Biochemist: The target is aminodeoxychorismate synthase.

Target sequence: MTTPPAAPRVAVIDNYDSFTYNLVHYLGEMGGDPHVFRNDATTLDELAAHDLLLISPGPGAPADAGLSVEAVRALSGRLPILGVCLGHQAIAEAFGATVVRGTPVHGKTSPVHHDGSGVLAALPDPFTATRYHSLVVDPDSLPAVLTGTARTADGTLMGLRHREHPTFGVQFHPESVLTPEGKQLIANFLECHVD

Starting minibinder: QSSYELYMEYTKEFQNLFERKLKELGFSEEEIVFKLYEIFQKINYKGKYSLEEIREKLRSFGFSEEDADRLIEIVKKIWEAR

The two are predicted to dock like this:
């Protein structure tokens, strides 16, 4: 009789987002062991002691996201990273892409077209996702190390990844009940951890 | 109980009351989810919105004076714990 491997430990940077608890629940349901840290009450060493890093949504721009941008710069390539909404933008900024004001989205669902890479593996194309944001990553500003992985029909960037590191961002909200594929996306992220 | 555990507990309390009352007012699940995202953005944006501004937004969703006051009391707990 063998003991199953311990659940992968996920550091969650909470950018003071009320829906972080839904992300935590999804992580737990999909077999992860989430540990939450506020964006201004942790260290790079503490985050690096985990198996994966998730960066939550939150108000404002990446400059308002505490340690989030710095954590991406320091830890990308050392452990898998998923950034959600503000966290997606923090990844873009960490690598030199530009976050700009787009047409505000004050709540709607949109079809998201994608390339099936990384966390998007095996998701329907398109799939329905919840959007709530006024800032977007300028797709023309993506540096060579990043590539766009998902968008809406009008070309708004909805996902990105690092070409070499398991570092992924999504602009939409996988934690929303109106994003039916959200749990599968979280499961795909957890599978990025290699024992 | 840690400050973060209280923050999450009060956030769930707010959401439960918010969703229940809007459902009683006849809003669809989709409408309620989007209103929740809107109000949480205002609650979480540290220093940008006053309690009065948040209360007026709640009233604009159709909450009675009594229900808006109940929700504001939970916002105070969220802010104290965050």
């Amino acid at each position: 009789m063998t003991t199953p491997p311990a659940a992968p430990r996920v550091a969650v940077i909470d950018n003071y987002d009320s829906f972080t608890y839904n992300l935590v629940h999804y992580l737990g349901e999909m077999g992860g062991d989430p540990h939450v840290f506020r964006n201004d009450a942790t260290t790079l060493d503490e985050l690096a002691a985990h198996d994966l890093l998730l960066i939550s949504p939150g108000p404002g721009a990446p400059a308002d996201a505490g340690l989030s941008v710095e954590a991406v710069r320091a830890l990308s390539g050392r452990l898998p990273i998923l950034g959600v909404c503000l966290g997606h933008q923090a990844i873009a900024e960490a690598f030199g892409a530009t976050v700009v004001r787009g047409t505000p989205v004050h709540g709607k669902t949109s079809p998201v077209h994608h390339d099936g890479s990384g966390v998007l593996a095996a998701l329907p194309d398109p799939f329905t996702a919840t959007r709530y944001h006024s800032l977007v990553v300028d797709p023309d500003s993506l540096p060579a190390v990043l590539t766009g992985t998902a968008r809406t029909a009008d070309g708004t960037l909805m996902g990105l990844r690092h070409r070499e590191h398991p570092t992924f961002g999504v602009q939409f909200h996988p934690e929303s009940v109106l994003t039916p594929e959200g749990k599968q996306l979280i499961a795909n992220f957890l599978e990025c951890h290699v024992d | 109980q840690s400050s973060y555990e209280l923050y999450m507990e009060y956030t769930k309390e707010f959401q439960n009351l918010f969703e229940r009352k809007l459902k009683e007012l006849g809003f669809s699940e989709e409408e309620i989810v989007f209103k929740l995202y809107e109000i949480f953005q205002k609650i979480n944006y540290k220093g940008k919105y006053s309690l009065e501004e948040i209360r007026e937004k709640l009233r604009s969703f159709g909450f009675s004076e009594e229900d808006a006051d109940r929700l504001i009391e939970i916002v105070k707990k969220i802010w104290e714990a965050r």

All structures and binding outcomes here come from computation rather than measurement.

In the first round, does R82V give the binder better predicted affinity than the starting design has?

Structural biologist: No, predicted affinity is poorer. The binder's last residue, R82, hydrogen-bonds through its backbone to target R38, which valine only grazes. Valine has the same backbone groups, so the side chain may influence where this tail settles. The starting design remains the current lead.

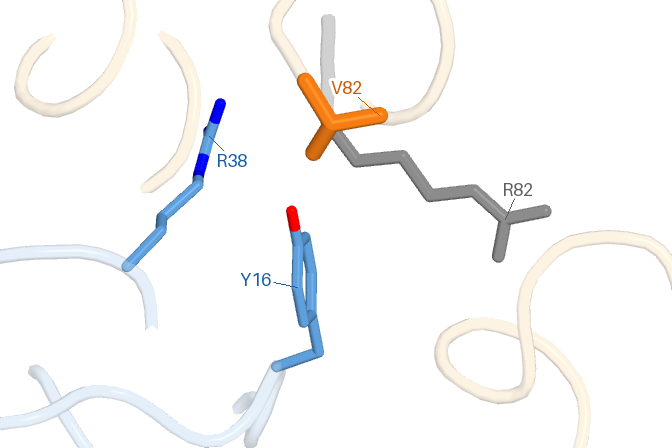
Close-up of R82V near target Y16 and R38, with the old side chain gray, the new one orange and target residues blue. Each close-up shows one of several predicted models, with close polar atoms joined by dashes; the text counts only contacts that most of the models share.

Biochemist: Does Y37F make the binder stickier in the model?

Structural biologist: No, it is predicted to be about equally sticky. On the binder's second helix, Y37 rests against target F19, Y132 and H173 and hydrogen-bonds to E175. Phenylalanine lacks the hydroxyl and loses that bond, but keeps the ring contacts and adds target T130. The hydroxyl seems dispensable, though the current lead keeps tyrosine.

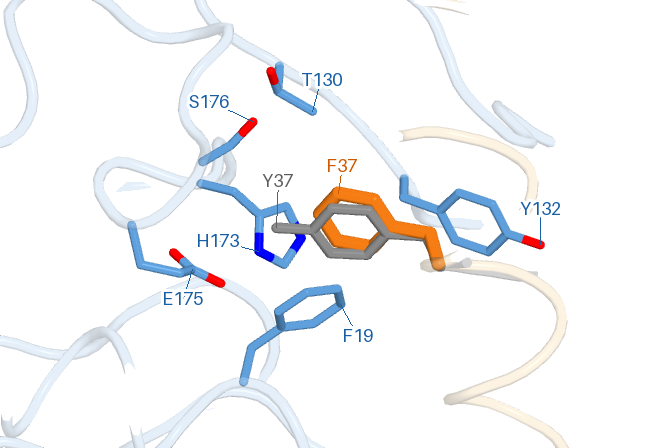
Y37F among target F19, T130, Y132, H173 and E175.

Biochemist: Suppose I claim that the N44D variant and the current lead are predicted to bind about equally. True or false?

Structural biologist: False; the variant is predicted to bind better, and N44D is carried forward. On the second helix, N44 touches target Y16 and hydrogen-bonds to S18. Aspartate keeps both, adds packing against target D17 and S18, and gains a hydrogen bond to the S18 backbone. Binder Y37 also reaches target S176. A carboxylate is a good hydrogen-bond acceptor, which may outweigh the nearby negative charge of target D17.

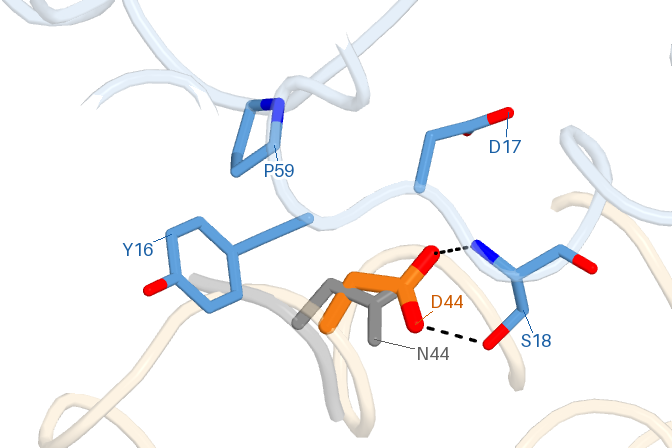
N44D beside target Y16, D17, S18 and P59.

Biochemist: Is predicted binding impaired by V33Y?

Structural biologist: Yes, it is impaired in the model, so valine stays. V33, on the second helix, touches only target L178, while tyrosine also reaches F19, T130 and S176. However, binder Y37 loses target S176 and switches its hydrogen bond from E175 to H173. The added ring may crowd Y37 out of its preferred position.

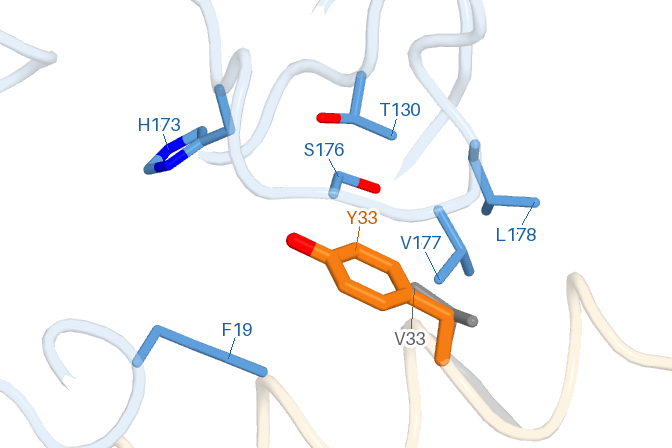
V33Y with target F19, T130, H173, S176 and L178.

Biochemist: Would you expect L36Y to make this a better or a worse binder?

Structural biologist: A far worse binder, by prediction, so it is dropped. L36, on the second helix, lies against target F19, whereas tyrosine only skims F19 and S18. Neighbouring binder Y37 also loses target H173, E175 and S176. The larger, more polar side chain probably fits this hydrophobic spot poorly and unsettles its neighbour.

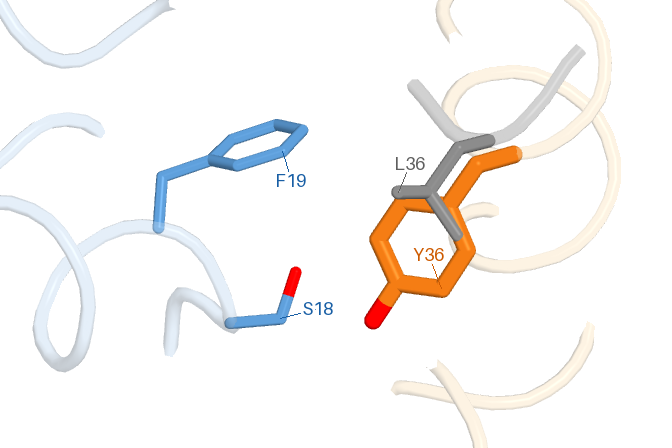
L36Y beside target S18 and F19.

Biochemist: True or false: with D44 now in the current lead, R82V changes predicted binding very little.

Structural biologist: False; predicted binding deteriorates, and arginine stays. Here the binder's terminal R82 hardly reaches target R38, while valine settles against target Y16. Those contacts do not explain the loss.

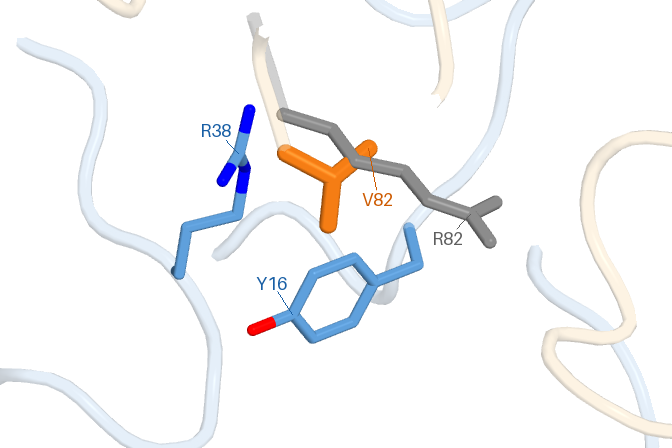
R82V with target Y16 and R38.

Biochemist: Does E30I give better predicted affinity than the current lead has?

Structural biologist: No, predicted affinity is poorer, so glutamate stays. Both side chains touch target L178 from early in the binder's second helix. Isoleucine might look like the natural partner for a leucine, but it gains no new contact, and the reason for the decline is unclear.

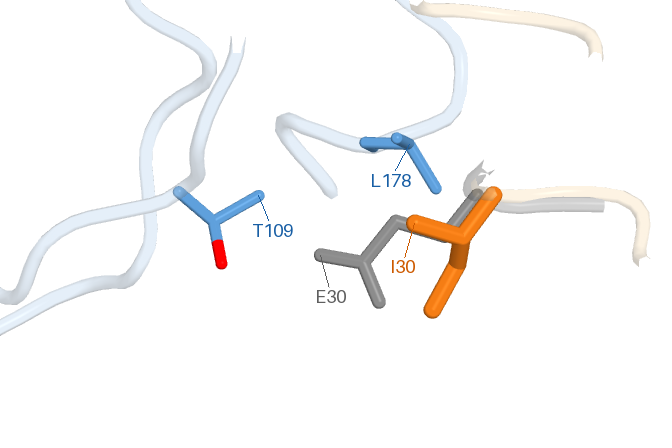
E30I near target T109 and L178.

Biochemist: Do E30H and F40Y together make the modelled binder stickier?

Structural biologist: No, it is predicted to be less sticky, and neither is kept. Both second-helix positions retain their target partners, L178 for position 30 and S18 and F19 for position 40, while binder F34 adds target T130. The new hydroxyl finds no hydrogen bond on the target, a possible cost, but either replacement could be responsible.

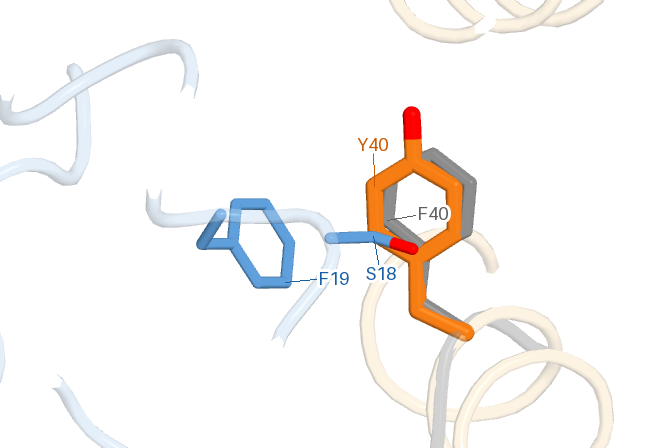
F40Y beside target S18 and F19.

Biochemist: My claim is that a variant with Y4G and V33W about matches the current lead in predicted binding. True or false?

Structural biologist: False; it is predicted to bind far worse, and both are discarded. On the first helix, Y4 contacts target D14, V36 and R38, hydrogen-bonding to D14. Glycine gives up nearly all of that. Tryptophan at 33 reaches beyond target L178 to F19, T130 and S176, with a hydrogen bond to S176, while binder Y37 loses S176 and E175. Lost packing, glycine's poor helix propensity and crowding could all contribute.

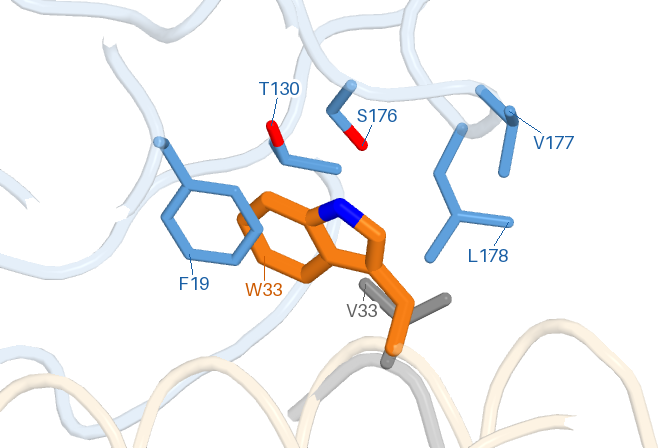
V33W among target F19, T130, S176, V177 and L178.

Biochemist: Is modelled binding impaired by E30F with F34Y?

Structural biologist: Yes, it is predicted to be severely impaired, so the current lead stands. Position 30 still touches target L178. One helical turn along, tyrosine keeps F34's contacts with target G107, K108 and L178, adds T130, and hydrogen-bonds to the backbones of K108 and T109. These apparent gains leave the result unexplained, and neither replacement can be singled out.

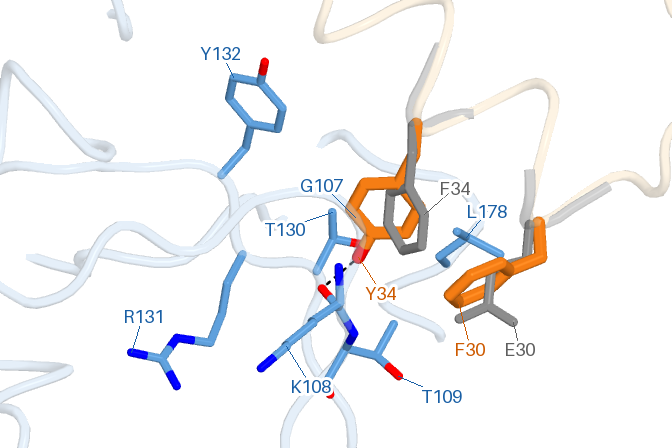
F34Y and E30F with target G107, K108, T109, T130 and L178.

Biochemist: How do you assess Y37F in the current lead, with D44 present: a better or a worse predicted binder?

Structural biologist: Neither; predicted binding stays comparable, and tyrosine is retained. Both rings contact target F19, T130, Y132, H173 and S176, and only the hydrogen bond to E175 disappears. Again the ring seems to matter more than its hydroxyl.

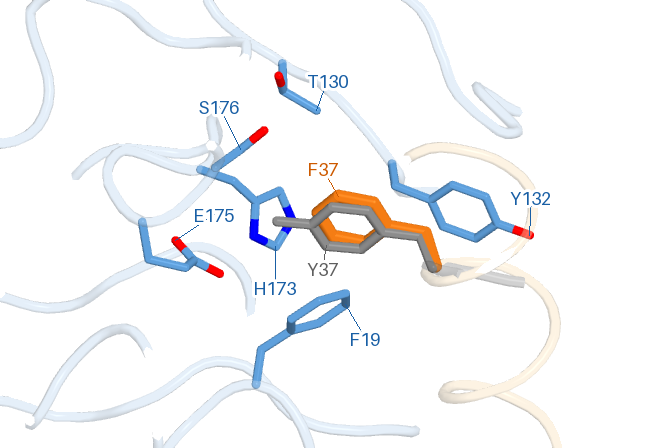
Y37F with target F19, T130, Y132, H173, E175 and S176.

Biochemist: True or false: E38D with Q41Y changes predicted binding very little.

Structural biologist: False; predicted binding improves, and both join D44 in the current lead. On the second helix, E38 and Q41 each lean on target Y132. The shorter aspartate adds a hydrogen bond to it, while the new tyrosine spans target Y132 and P59. Binder F34 also gains target T109. Aromatic rings pack well against proline, which may help, but the credit belongs to the pair.

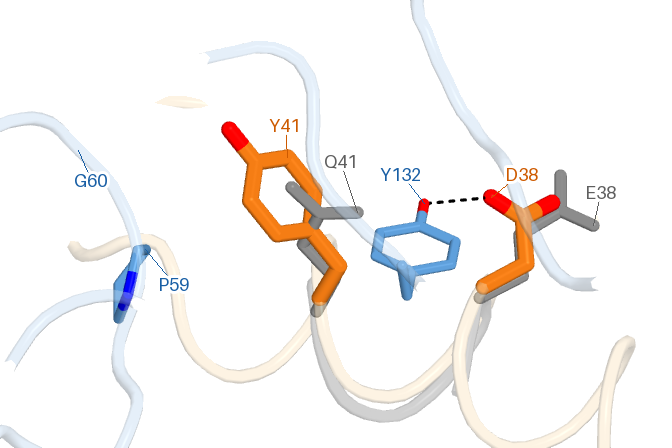
Q41Y and E38D beside target P59, G60 and Y132.

Biochemist: Do Y4S and V33L give better computed affinity than this new lead has?

Structural biologist: No, computed affinity is poorer, and neither is adopted. Binder Y4 rests on target V36, which the small serine scarcely reaches. Leucine at 33 touches target L178 just as valine does. Elsewhere, binder S3 and Y7 gain contacts while F34 and D44 lose some. Removing the ring is a plausible cost, though the two replacements are not separated.

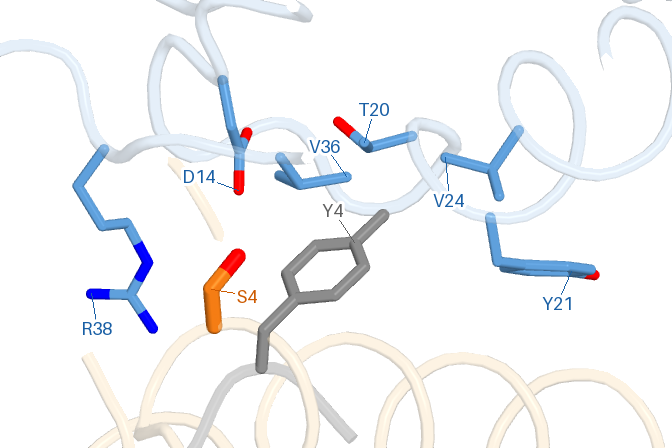
Y4S near target D14, V36 and R38.

Biochemist: Is E29K expected to make the binder stickier?

Structural biologist: No, it is predicted to be about equally sticky, so glutamate remains. Near the start of the second helix, E29 only brushes target V177, while lysine lies against it. Neither forms a salt bridge with the target, which may be why reversing the charge matters so little.

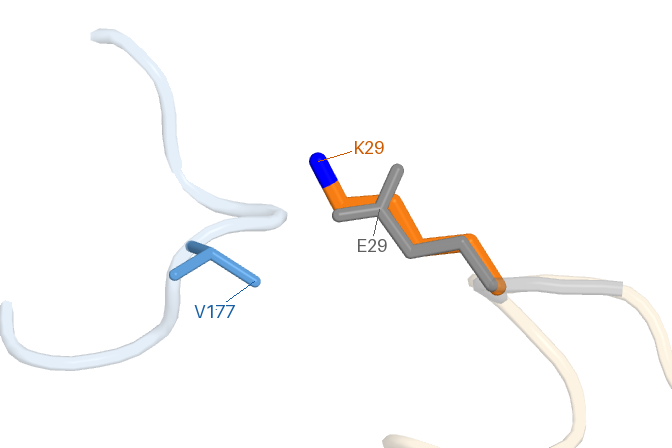
E29K beside target V177.

Biochemist: Take the claim that the Y7D variant and the current lead bind about equally in the model. True or false?

Structural biologist: False; the variant is predicted to bind better and becomes the current lead. On the first helix, Y7 makes only glancing contacts. Aspartate sits against target R38 and forms a salt bridge, which plausibly outweighs the like charge of nearby target D14. Binder D44 loses target Y16, while binder R82 now touches Y16 and hydrogen-bonds to target S18, despite lying near the positive R38. Some of the benefit may therefore be indirect.

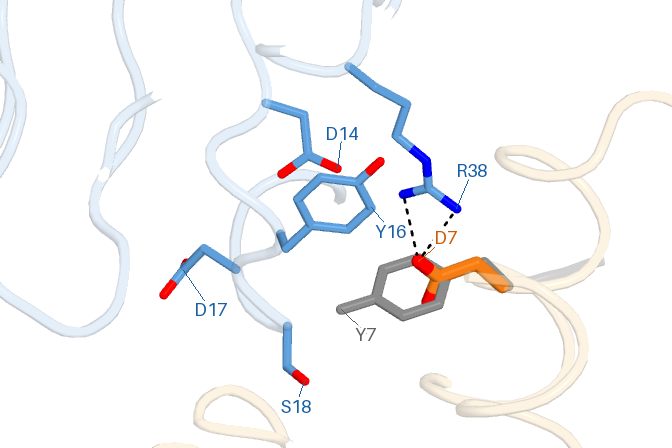
Y7D with target D14, Y16, D17, S18 and R38.

Biochemist: Does R82H impair predicted binding?

Structural biologist: Yes, the predicted impairment is large, so arginine stays. Histidine loses the tail's contacts with target Y16 and S18 and finds no stable partner, and the binder sits differently on the target. Arginine's reach or charge may help maintain the arrangement, since histidine is shorter and mostly neutral.

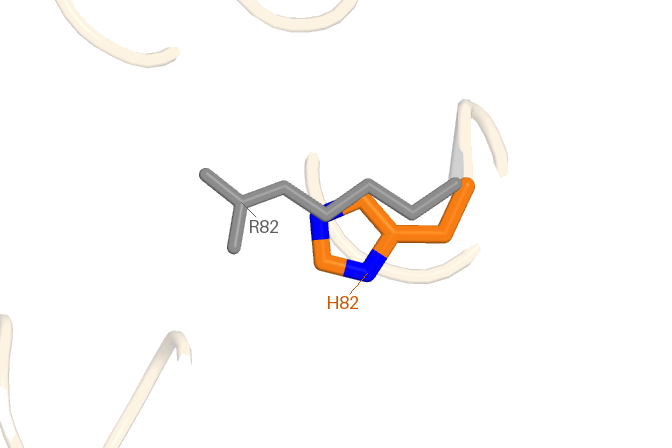
R82H, with the old binder laid onto the new pose.

Biochemist: Would Q15I with Y37V be expected to give a better or a worse binder?

Structural biologist: A far worse one in the prediction, and neither is kept. On the first helix, Q15 hydrogen-bonds to target Y21, while isoleucine makes no lasting contact. Valine at 37 keeps target F19 and Y132 but loses T130, H173, E175 and S176, and binder D38 lets go of Y132. That fits a need for a ring at 37, although losing the glutamine may also matter.

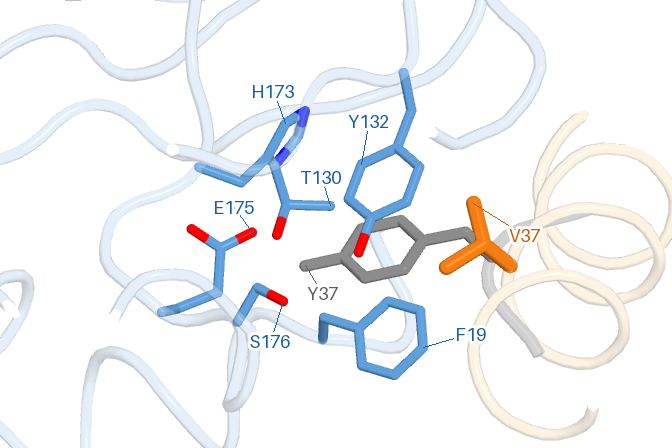
Y37V among target F19, T130, Y132, H173, E175 and S176.

Biochemist: Which design comes out best overall?

Structural biologist: The one carrying Y7D, E38D, Q41Y and N44D. It is predicted to bind far better than the starting design, and its interface is modelled with confidence.

Final sequence: QSSYELDMEYTKEFQNLFERKLKELGFSEEEIVFKLYDIFYKIDYKGKYSLEEIREKLRSFGFSEEDADRLIEIVKKIWEAR

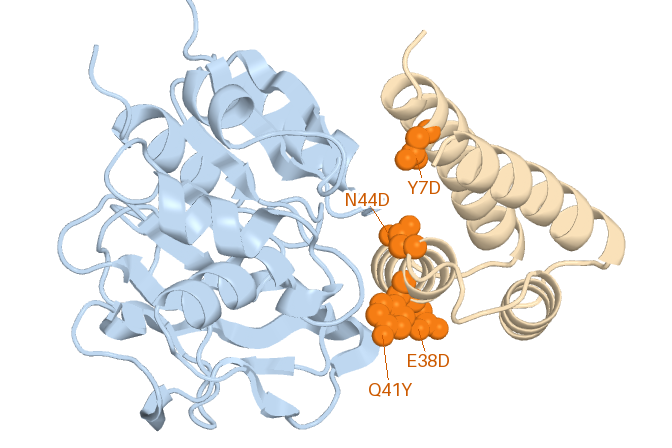
The whole final complex, with the target pale blue, the binder pale orange and the side chains that differ from the start as orange spheres.

Biochemist: So what does this target want from a binder?

Structural biologist: The predictions favor a second helix with a hydrophobic, largely aromatic face. Binder V33 and F34 meet target L178, binder L36 and F40 meet target F19, and either tyrosine or phenylalanine at 37 lies among target F19, Y132 and H173. Around that face they favor short acidic side chains with specific partners: binder D44 for target S18, binder D7 for target R38, and binder D38, together with Y41, for target Y132 and P59.

They also favor keeping the binder's E30 and R82. Its Y4 against target V36 and Q15 against target Y21 look worth preserving too, though that evidence comes from paired replacements. They disfavor large rings at 33, tyrosine at 36 and probably a small side chain at 37. Extra contacts alone are a poor guide, since several variants gain them and are still predicted to bind worse.